# A minibinder interface on a gammaproteobacterial globin

Target globin sequence: MQQYGQLDSSFISAGGESGIFSLVKDFYQQMGTLEEAQLIRSMHPEDLTESINKLARFLCGWLGGPKLFREKYGSISIPRAHQHLKISVKEQDAWLLCMEKALQNTDYSTEFQQYLLRQLHVPASRCVNV

Starting binder sequence: GGPPLPDAEFNEAVAELQDRLDARFRERVRRGEDLEALAREFRRIAAAFLARYVPDPRDQEEAAFEIALFGHRLMGLPLEENYREIVAALRRQ

Computed backbone of the complex, before any changes:
């Protein structure tokens, strides 16, 4: 099994910057359509252009690629950035469901999709505060 | 412990530690040095830095978690084990 959490291996497996941007665009499309995601969608501005740019740039660095979020937006703490929101396990699960649906539309292997969901569960759970 | 850092200083401290760890370990990981030895060295450096530059204990634990995540991205270290080991090393400071 390929080690996805070493150097930039996950970034390459995700299709690099363009693959990650495509994934994030689909992720936010899911957030706008899934009933389970209505609350988390309401926490975002009407125009999702900046939200897409932020998450895609963050994931590039998260997966071992270039630190594109830091280059444009500076350093961030994910829990601190969300501390003003009431985020329950339901919001965590909705966020991950949006990602799961977006991943299902990619050509990523099943093993890589499951790896990404497990890894992203970690920062999502750190945002839960109720 | 000491007082919490403002958010900007906290974020910069975490980023600085990530940069130092990246600079020290990236090539050694690529060369295939002994991962267990690298992990021990990684944890010692992280704990010493956090103890010195991040005075608030809650900030320290938060930063340790971010650094454990970075260790997974850089070296493939299991996240929860690495986090526990960094916190343990930090408490021994």
């Amino acid at each position: 099994m390929q080690q996805y959490g070493q150097l930039d291996s996950s970034f390459i497996s995700a299709g690099g910057e363009s693959g990650i941007f495509s994934l994030v665009k689909d992720f936010y499309q899911q957030m706008g359509t899934l009933e389970e995601a209505q609350l988390i969608r309401s926490m975002h501005p009407e125009d999702l252009t900046e939200s897409i740019n932020k998450l895609a740039r963050f994931l590039c660095g998260w997966l071992g690629g270039p630190k594109l979020f830091r280059e444009k937006y500076g350093s961030i703490s994910i829990p601190r950035a969300h501390q003003h929101l009431k985020i329950s396990v339901k919001e965590q699960d909705a966020w991950l469901l949006c990602m799961e649906k977006a991943l299902q539309n990619t050509d990523y292997s099943t093993e890589f999709q499951q790896y990404l969901l497990r890894q992203l569960h970690v920062p999502a759970s750190r945002c839960v505060n109720v | 412990g000491g007082p919490p850092l403002p958010d900007a200083e906290f974020n910069e401290a975490v980023a600085e530690l990530q940069d130092r760890l990246d600079a020290r370990f990236r090539e050694r990981v690529r060369r295939g040095e002994d991962l267990e030895a690298l992990a021990r060295e990684f944890r010692r450096i992280a704990a010493a830095f956090l103890a010195r530059y991040v005075p608030d204990p809650r900030d320290q634990e938060e930063a340790a978690f971010e650094i454990a995540l970075f260790g997974h991205r850089l070296m493939g270290l299991p996240l929860e084990e690495n986090y526990r080991e960094i916190v343990a090393a930090l408490r021994r400071q």

The target is a globin from Gammaproteobacteria, and the binder is a helical miniprotein of 93 residues. All structures and outcomes here come from computational prediction, and none is measured.

The starting design meets the globin mainly through helices 1 and 3. At one end of the site, binder Asp7, Asp59 and Glu62 form salt bridges with target Arg80, and binder Phe10 lies against it. Binder Asn11 rests on the target loop at Ser75 and Ile76, and binder Asp19 pairs with target Arg70. Binder helix 3 runs past target Arg126, Val122 and Trp62, ending in backbone hydrogen bonds to the target loop from Gly5 to Leu7.

Every substitution is in the binder. Each trial is made from, and compared with, the baseline, meaning the best design up to that point.

## The target loops and Arg80

Trial 1 changes Leu5 to Met and Phe10 to Ser. With both present, the binder's hold on the target is predicted to loosen greatly, and the pair is dropped. In the baseline, Leu5 sits in a loop and only grazes target Arg80, while Phe10 rests against it from helix 1. The variant has no reliable pose in which to read new contacts. Losing the aromatic ring is a plausible cause, but the substitutions are not separated.

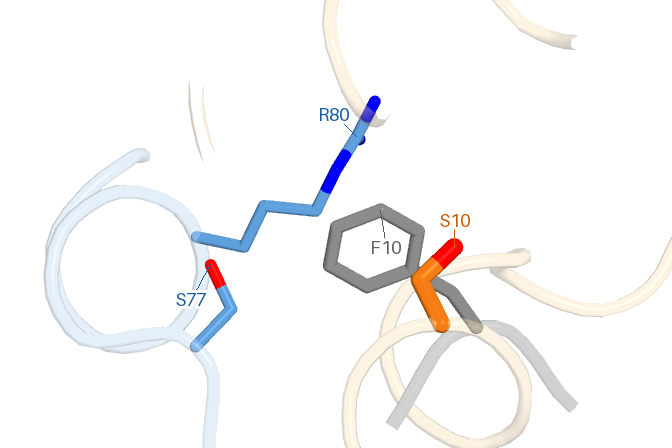
Phe10 to Ser near target Ser77 and Arg80, with the old side chain in gray, the new one in orange and target residues in blue. Throughout, dashed lines are the polar contacts of just the one model drawn; some don't hold up in repeat predictions, and the text doesn't count them.

Trial 2 changes Glu66 to Leu, and the model predicts severely impaired binding. Glu66, on helix 3, makes only marginal contact with target Pro79, and the Leu variant cannot be placed with confidence. So faint a contact does not explain the loss, though a polar side chain may suit the neighboring target loop better. Glu66 stays.

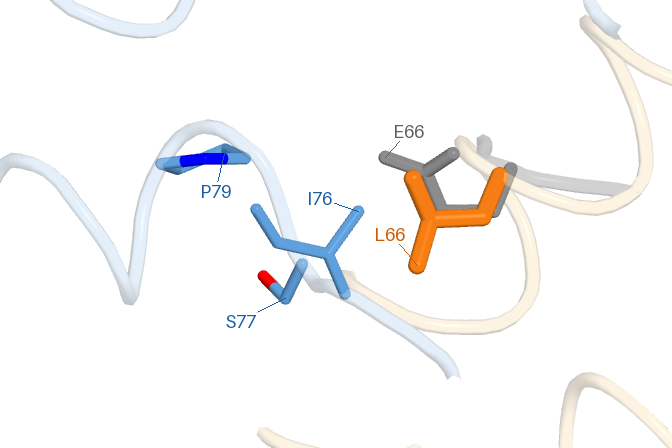
Glu66 to Leu beside target Ile76, Ser77 and Pro79.

Trial 3 changes Leu74 to Ile, and predicted binding improves greatly over the baseline. Either residue, near the end of helix 3, makes the same backbone hydrogen bond with target Leu7. The differences lie elsewhere: binder His72 gains a hydrogen bond to target Gln119 while giving up its contacts with target Gly5 and Tyr115, and binder Glu62 loses its hydrogen bond to target Ser77. Ile branches closer to the backbone than Leu and may seat the helix end differently, but the contacts do not account for the size of the gain. Ile74 enters the baseline.

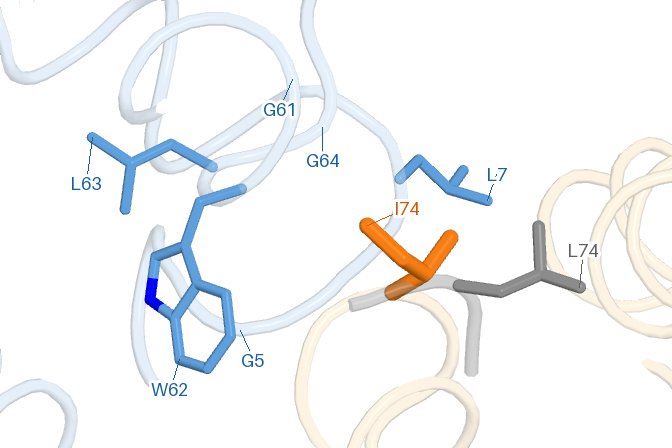
Leu74 to Ile among target Gly5, Leu7 and the stretch from Gly61 to Gly64.

Trial 4 changes Asn11 to His, and the modeled complex suggests much looser binding. From helix 1, Asn11 fits against target Ser75 and Ile76 and hydrogen bonds to the backbone of target Ser77. With His, no dependable pose emerges. A small amide is well suited to bonding with an exposed loop backbone, and the larger ring probably cannot match its geometry. Asn11 is retained.

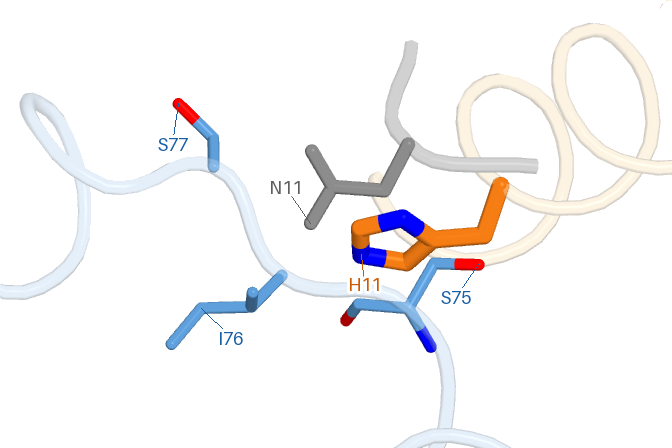
Asn11 to His alongside target Ser75, Ile76 and Ser77.

Trial 5 changes Ala13 to Val and Met75 to Tyr. Provided both are present, the binder's hold is expected to tighten. Position 13, in helix 1, has no consistent target contact before or after. At the end of helix 3, Tyr75 preserves the backbone hydrogen bond that Met makes to target Gln6 and adds packing against target Leu7. A ring covering that leucine is an appealing explanation, although Val13 could contribute through the binder's own fold. Both are carried forward with Ile74.

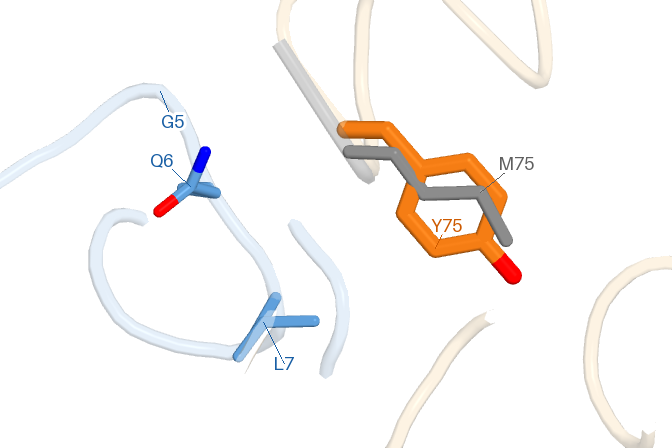
Met75 to Tyr next to target Gly5, Gln6 and Leu7.

## Target Trp62 and the Arg80 cluster

Trial 6 changes Arg30 to Lys and Arg73 to Phe. The prediction is heavily impaired binding, so neither is kept. Lys30, on helix 1, lies against target Leu7 just as Arg does. On helix 3, Arg73 both leans on target Trp62 and hydrogen bonds to its backbone, whereas Phe73 touches target Trp62 and Gln119 without that bond. The missing polar contact is the likelier cause, since a phenyl ring has no hydrogen bond donor.

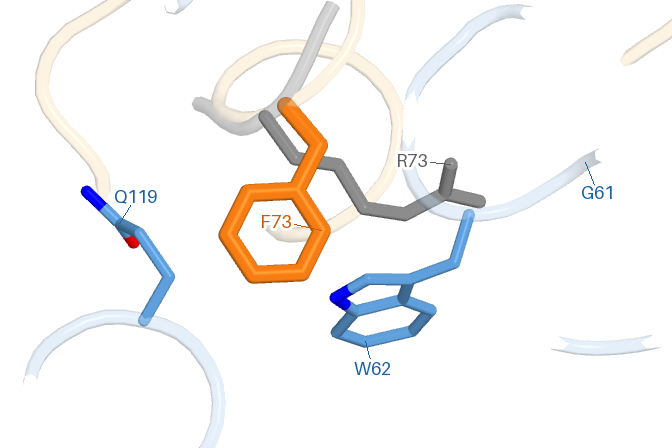
Arg73 to Phe with target Gly61, Trp62 and Gln119.

Trial 7 changes Glu62 to Asp and Tyr75 to Ser, and computed binding deteriorates sharply. In the baseline, Glu62 lies along target Arg80 and forms a salt bridge with it, while Tyr75 covers target Leu7. The variant's placement is too uncertain to interpret. Asp keeps the charge with less reach, and Ser removes the ring, so either end of helix 3 could be responsible. The baseline stands.

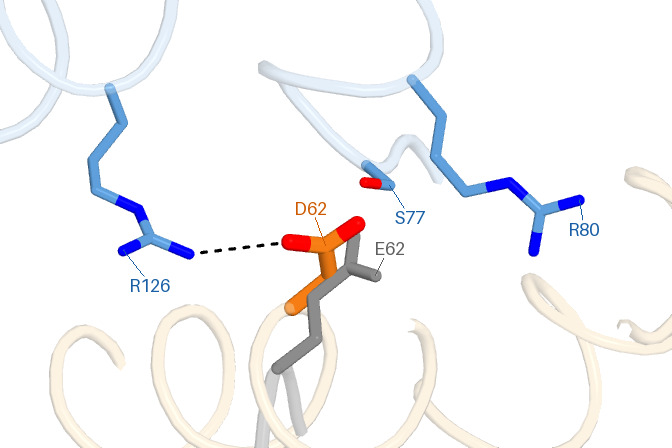
Glu62 to Asp near target Ser77, Arg80 and Arg126.

Trial 8 changes Phe10 to Asp, which the modeled complex suggests greatly weakens binding. The binder shifts, and Asp10 lands against target Phe69 and Ile76, leaving target Arg80. Binder Pro4 and Leu5 reach target Trp95, and binder Asp59 settles against target Arg80. However, binder Asp7 loses its salt bridge to that arginine, and binder Asn11 lets go of target Ser75. This isolated substitution suggests that position 10 helps set the pose through its ring, a job that another acid near Arg80 does not do. Phe10 remains.

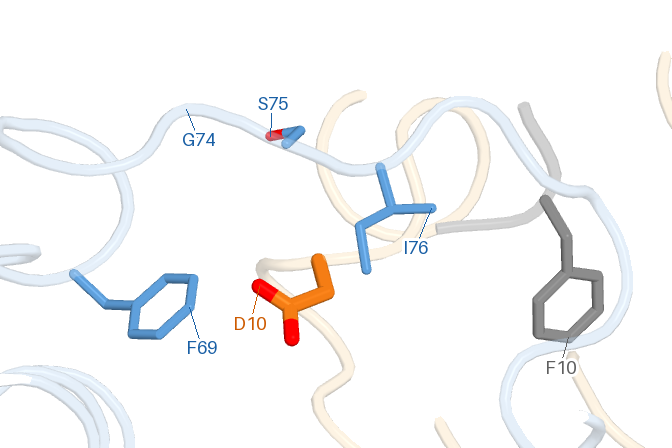
Phe10 to Asp, with the old binder laid onto the new pose, near target Phe69, Gly74, Ser75 and Ile76.

Trial 9 changes Leu5 to Gln and Leu69 to Met. With this pair, the binder's hold is predicted to loosen, and the baseline is unchanged. Gln5 gives up the light touch of Leu on target Arg80. In helix 3, Met69 keeps the contact Leu makes with target Val122 and also reaches target Trp62. The contacts offer no clear reason for the decline, which could reflect a more flexible side chain at 69 or a more polar one at 5.

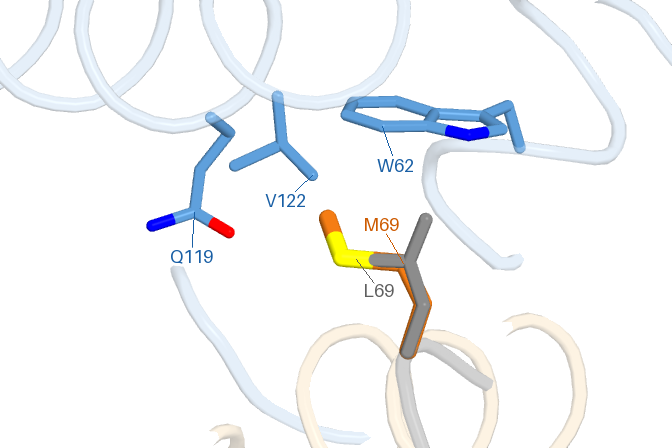
Leu69 to Met among target Trp62, Gln119 and Val122.

Trial 10 changes Glu66 to Arg and Arg73 to Trp. The model predicts badly impaired binding and finds no trustworthy pose. Arg66 replaces an acid at the edge of target Pro79 with a positive charge, which target Arg80 may repel. Trp73 puts a rigid, bulky ring where Arg bonds to the backbone of target Trp62. Either could do the damage, and both are discarded.

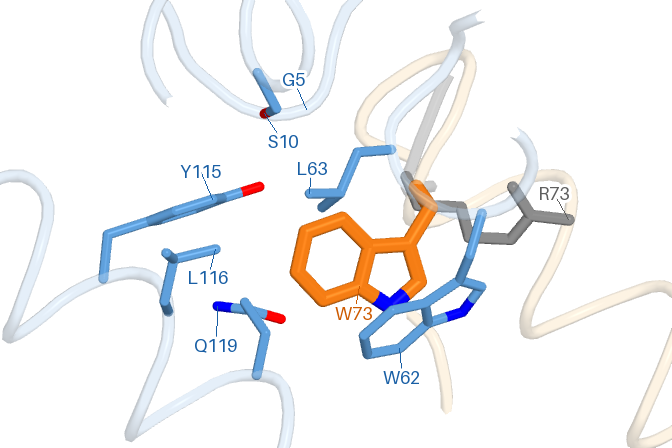
Arg73 to Trp, with target residues including Gly5, Trp62, Tyr115 and Gln119.

## Around target Arg80 and Arg126

Trial 11 changes Glu62 to Leu and Phe65 to Leu, and predicted binding falls far below the baseline. Leu62 still lies against target Arg80 but cannot form a salt bridge. One turn along helix 3, Phe65 spans target Val122 and Arg126, while Leu65 reaches only the arginine. New contacts appear, including a backbone hydrogen bond from binder Leu5 to target Arg80 and contacts from binder Phe10 and Glu66 to target Ser77. These apparently cannot offset the lost charge pair and reduced nonpolar coverage, whose shares are unknown. Neither leucine is kept.

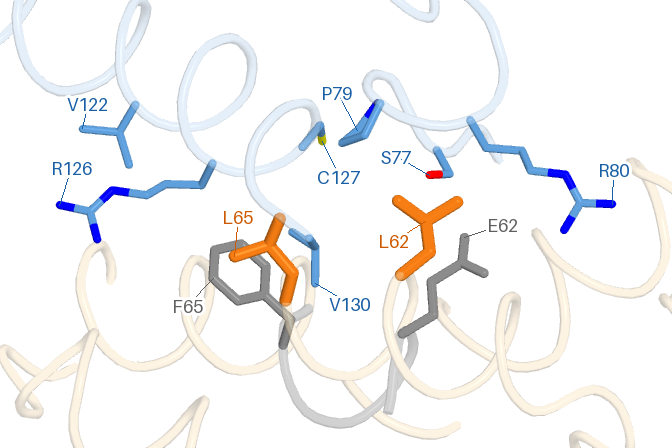
Glu62 to Leu and Phe65 to Leu, with target residues including Ser77, Arg80, Val122 and Arg126.

Trial 12 changes Phe10 to Glu and Phe65 to Tyr, and the modeled complex points to far looser binding. Tyr65 keeps both contacts of Phe, with target Val122 and Arg126, but the pose moves. Glu10 leaves target Arg80 to touch target Phe58 and Phe69, form a salt bridge with target Arg70 and make a backbone hydrogen bond with target Ile76. Binder Leu5, Ala8 and Glu9 also find new partners, while binder Asp7 and Asn11 lose the same contacts as in trial 8. That resemblance implicates the acid at position 10, though Tyr65 is not tested alone. The pair is set aside.

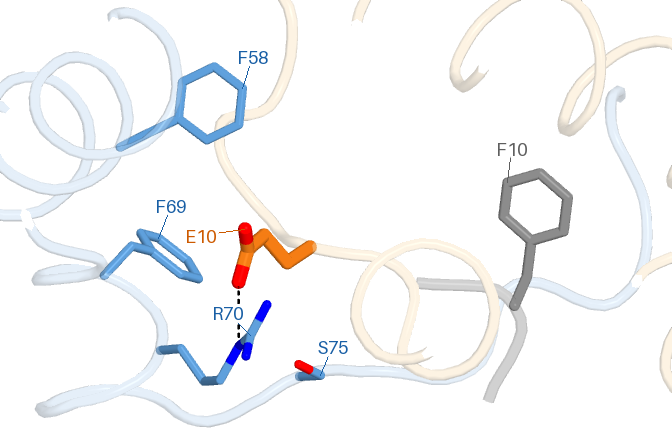
Phe10 to Glu, with the old binder laid onto the new pose, near target Phe58, Phe69, Arg70 and Ser75.

## Around target Leu7 and Ser75

Trial 13 changes Phe10 to Met and Ile74 to Val. With both in place, the binder's hold is expected to loosen considerably, so the baseline stays. Met10 only brushes target Arg80, where Phe rests against it. Val74 preserves the backbone bond with target Leu7, but binder Leu79, in helix 4, comes away from target Val122. Both replacements are nonpolar, which suggests that size and shape matter at one or both positions.

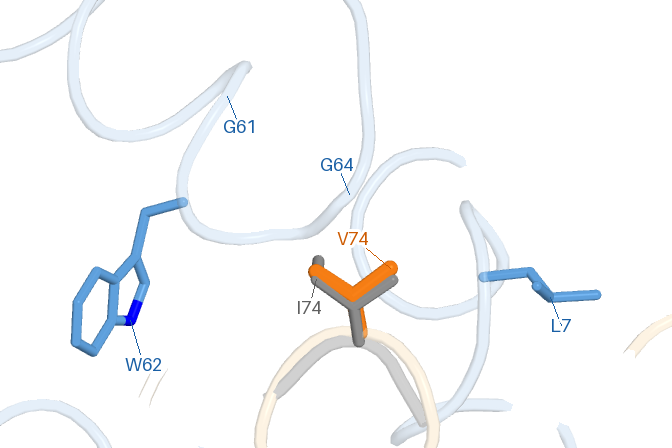
Ile74 to Val beside target Leu7, Gly61, Trp62 and Gly64.

Trial 14 changes Ile74 to Asn, and the model predicts impaired binding. The backbone bond with target Leu7 survives again. Binder Arg26 gains contact with that leucine, while binder Leu79 loses target Val122. Since Leu, Ile and Asn all make the same bond with different outcomes, the side chain probably acts by shaping the local packing. Ile74 is retained.

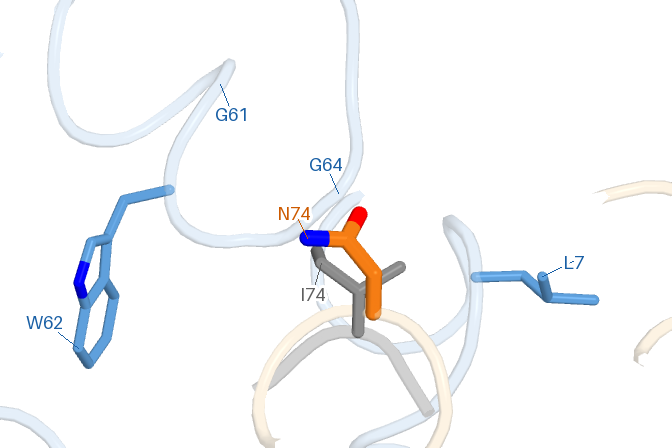
Ile74 to Asn near target Leu7, Gly61, Trp62 and Gly64.

Trial 15 changes Ala15 to Lys and Arg30 to Leu, both in helix 1, and computed binding deteriorates steeply. In the baseline, Ala15 just meets target Arg70 and Ser75, and Arg30 rests on target Leu7. The variant yields no credible pose. A long, positive side chain at 15 could crowd or repel target Arg70, but an effect of Leu30 cannot be excluded. Neither goes forward.

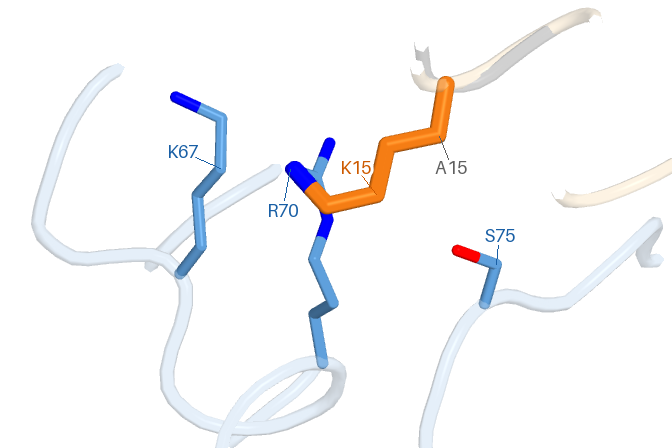
Ala15 to Lys, with the variant laid onto the earlier design's pose, near target Lys67, Arg70 and Ser75.

Trial 16 changes Arg30 to Ala, and the modeled complex suggests that binding is about the same. Ala makes only faint contact with target Leu7, so the fuller contact of Arg seems to add little. This indirectly points toward Phe73 in trial 6 and Lys15 in trial 15 as the costly substitutions. With no gain, the baseline keeps Arg30.

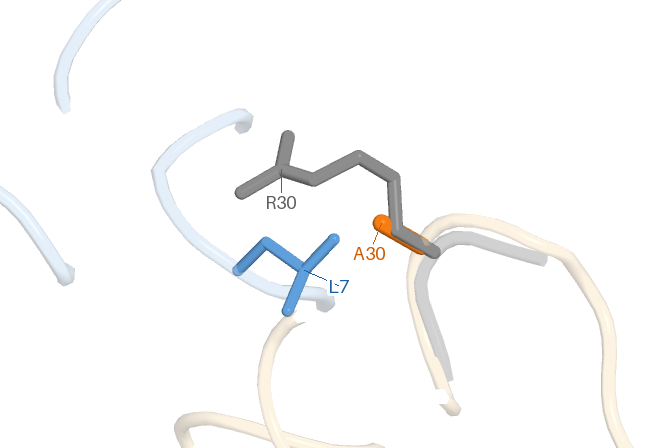
Arg30 to Ala opposite target Leu7.

## Helix 3 against target Val122

Trial 17 changes Glu12 to Lys and Phe65 to Ile. Provided both are present, the binder's hold is predicted to slacken, and they are not adopted. Position 12, on helix 1, skims target Ser75 with either side chain. Ile65 loses target Val122 and scarcely reaches target Arg126. Binder His72 also loses its bond to target Gln119, and binder Leu79 parts from target Val122. These losses suggest that the broad Phe ring helps seat helix 3, though the charge reversal at 12 may contribute.

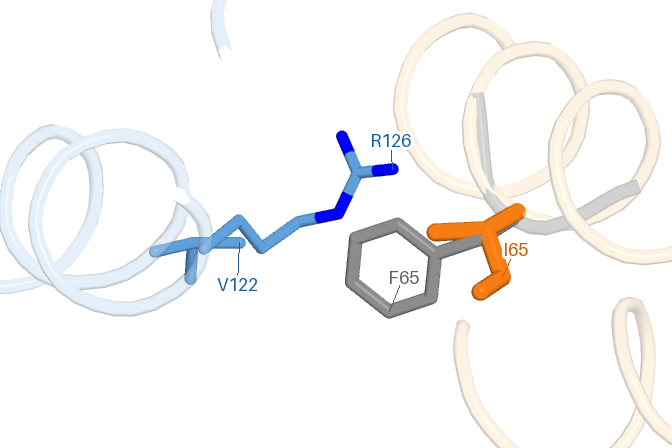
Phe65 to Ile facing target Val122 and Arg126.

Trial 18 changes Leu69 to Phe, and the model predicts essentially unaltered binding. Leu touches target Val122, while Phe extends to target Trp62, Gln119 and Pro123 as well. Binder Leu79 meanwhile loses target Val122. The gains and loss may cancel, or none may matter much. A wider footprint brings no computed benefit here, and Leu69 stays.

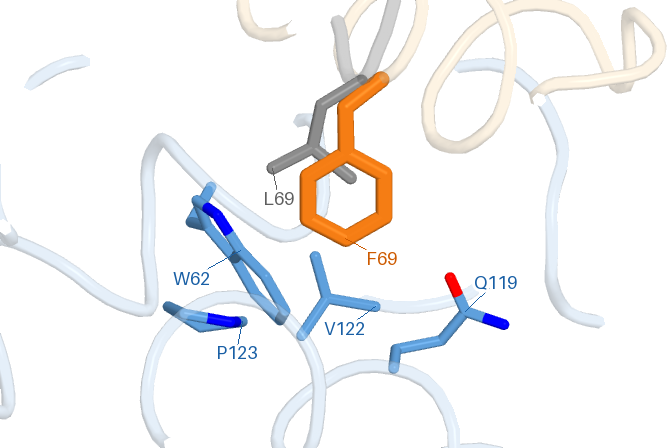
Leu69 to Phe among target Trp62, Gln119, Val122 and Pro123.

Trial 19 changes Leu69 to Tyr and Ile74 to Gln, and predicted binding deteriorates against the baseline. Tyr69 keeps target Val122, adds target Trp62 and hydrogen bonds to target Gln119, including its backbone. Gln74 maintains the backbone bond with target Leu7. Binder Glu12 gains a bond to target Ser75 and binder Arg26 meets target Leu7, but binder His72 loses target Gln119 and binder Leu79 loses target Val122. The likeness to trial 14 makes the polar residue at 74 a suspect, although Tyr69 may also displace His72. Neither is kept.

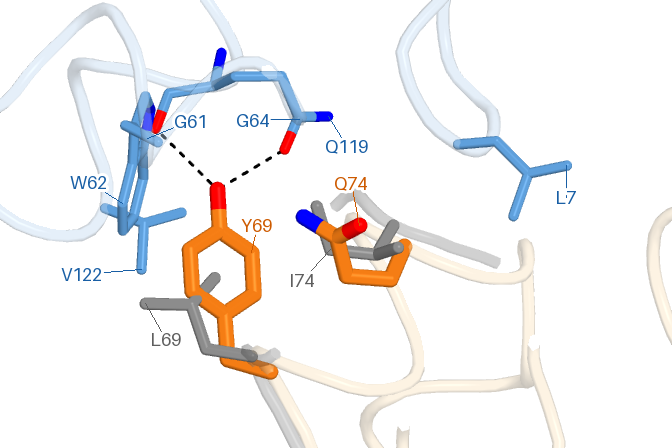
Ile74 to Gln and Leu69 to Tyr, with target Leu7, Gly61, Trp62, Gly64, Gln119 and Val122.

## The interface as a whole

The best design is the one from trial 5, carrying Ala13 to Val, Leu74 to Ile and Met75 to Tyr. Its interface is modeled with confidence, and its predicted binding is far better than that of the starting design.

Final binder sequence: GGPPLPDAEFNEVVAELQDRLDARFRERVRRGEDLEALAREFRRIAAAFLARYVPDPRDQEEAAFEIALFGHRIYGLPLEENYREIVAALRRQ

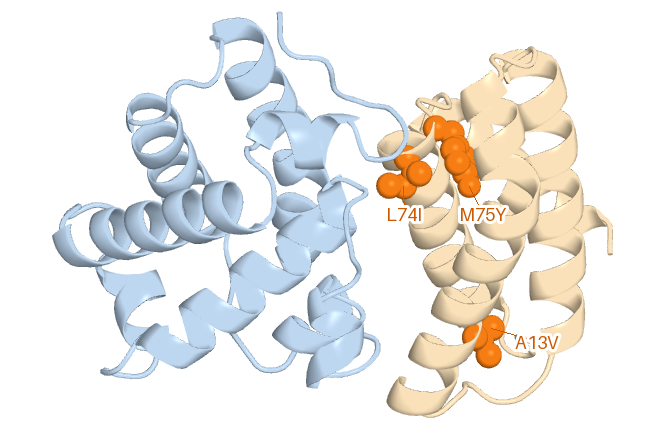
The whole final complex, with the target in pale blue, the binder in pale orange and side chains that differ from the start as orange spheres.

Around target Arg80, the predictions favor an aromatic ring accompanied by acids: binder Phe10, with Asp7, Asp59 and Glu62. Along the adjoining target loop, they favor the compact amide of binder Asn11 and keeping Glu66 over Leu. Opposite target Arg70, binder Asp19 supplies a salt bridge, and a small residue at 15 appears safer. The roles of the three aspartates rest on modeled contacts alone.

Along binder helix 3, the predictions favor Phe65 across target Val122 and Arg126, a nonpolar Leu or Phe at 69, and Arg73 to bond with the backbone of target Trp62. Binder His72, never itself substituted, bonds to target Gln119. Near target Leu7, Ile74 has the clearest support, and Tyr75 is favored in company with Val13. Binder position 30 tolerates trimming to Ala.

The predictions argue against an acid at binder position 10, His at 11, Leu at 66 and a polar amide at 74. With less certainty, because the substitutions come in pairs, they also discourage shortening or neutralizing Glu62, removing the ring at 65, placing an aromatic at 73 and adding positive charge at 15 or 66. They favor keeping helices 1 and 3 seated as they are over adding contacts at the expense of that fit.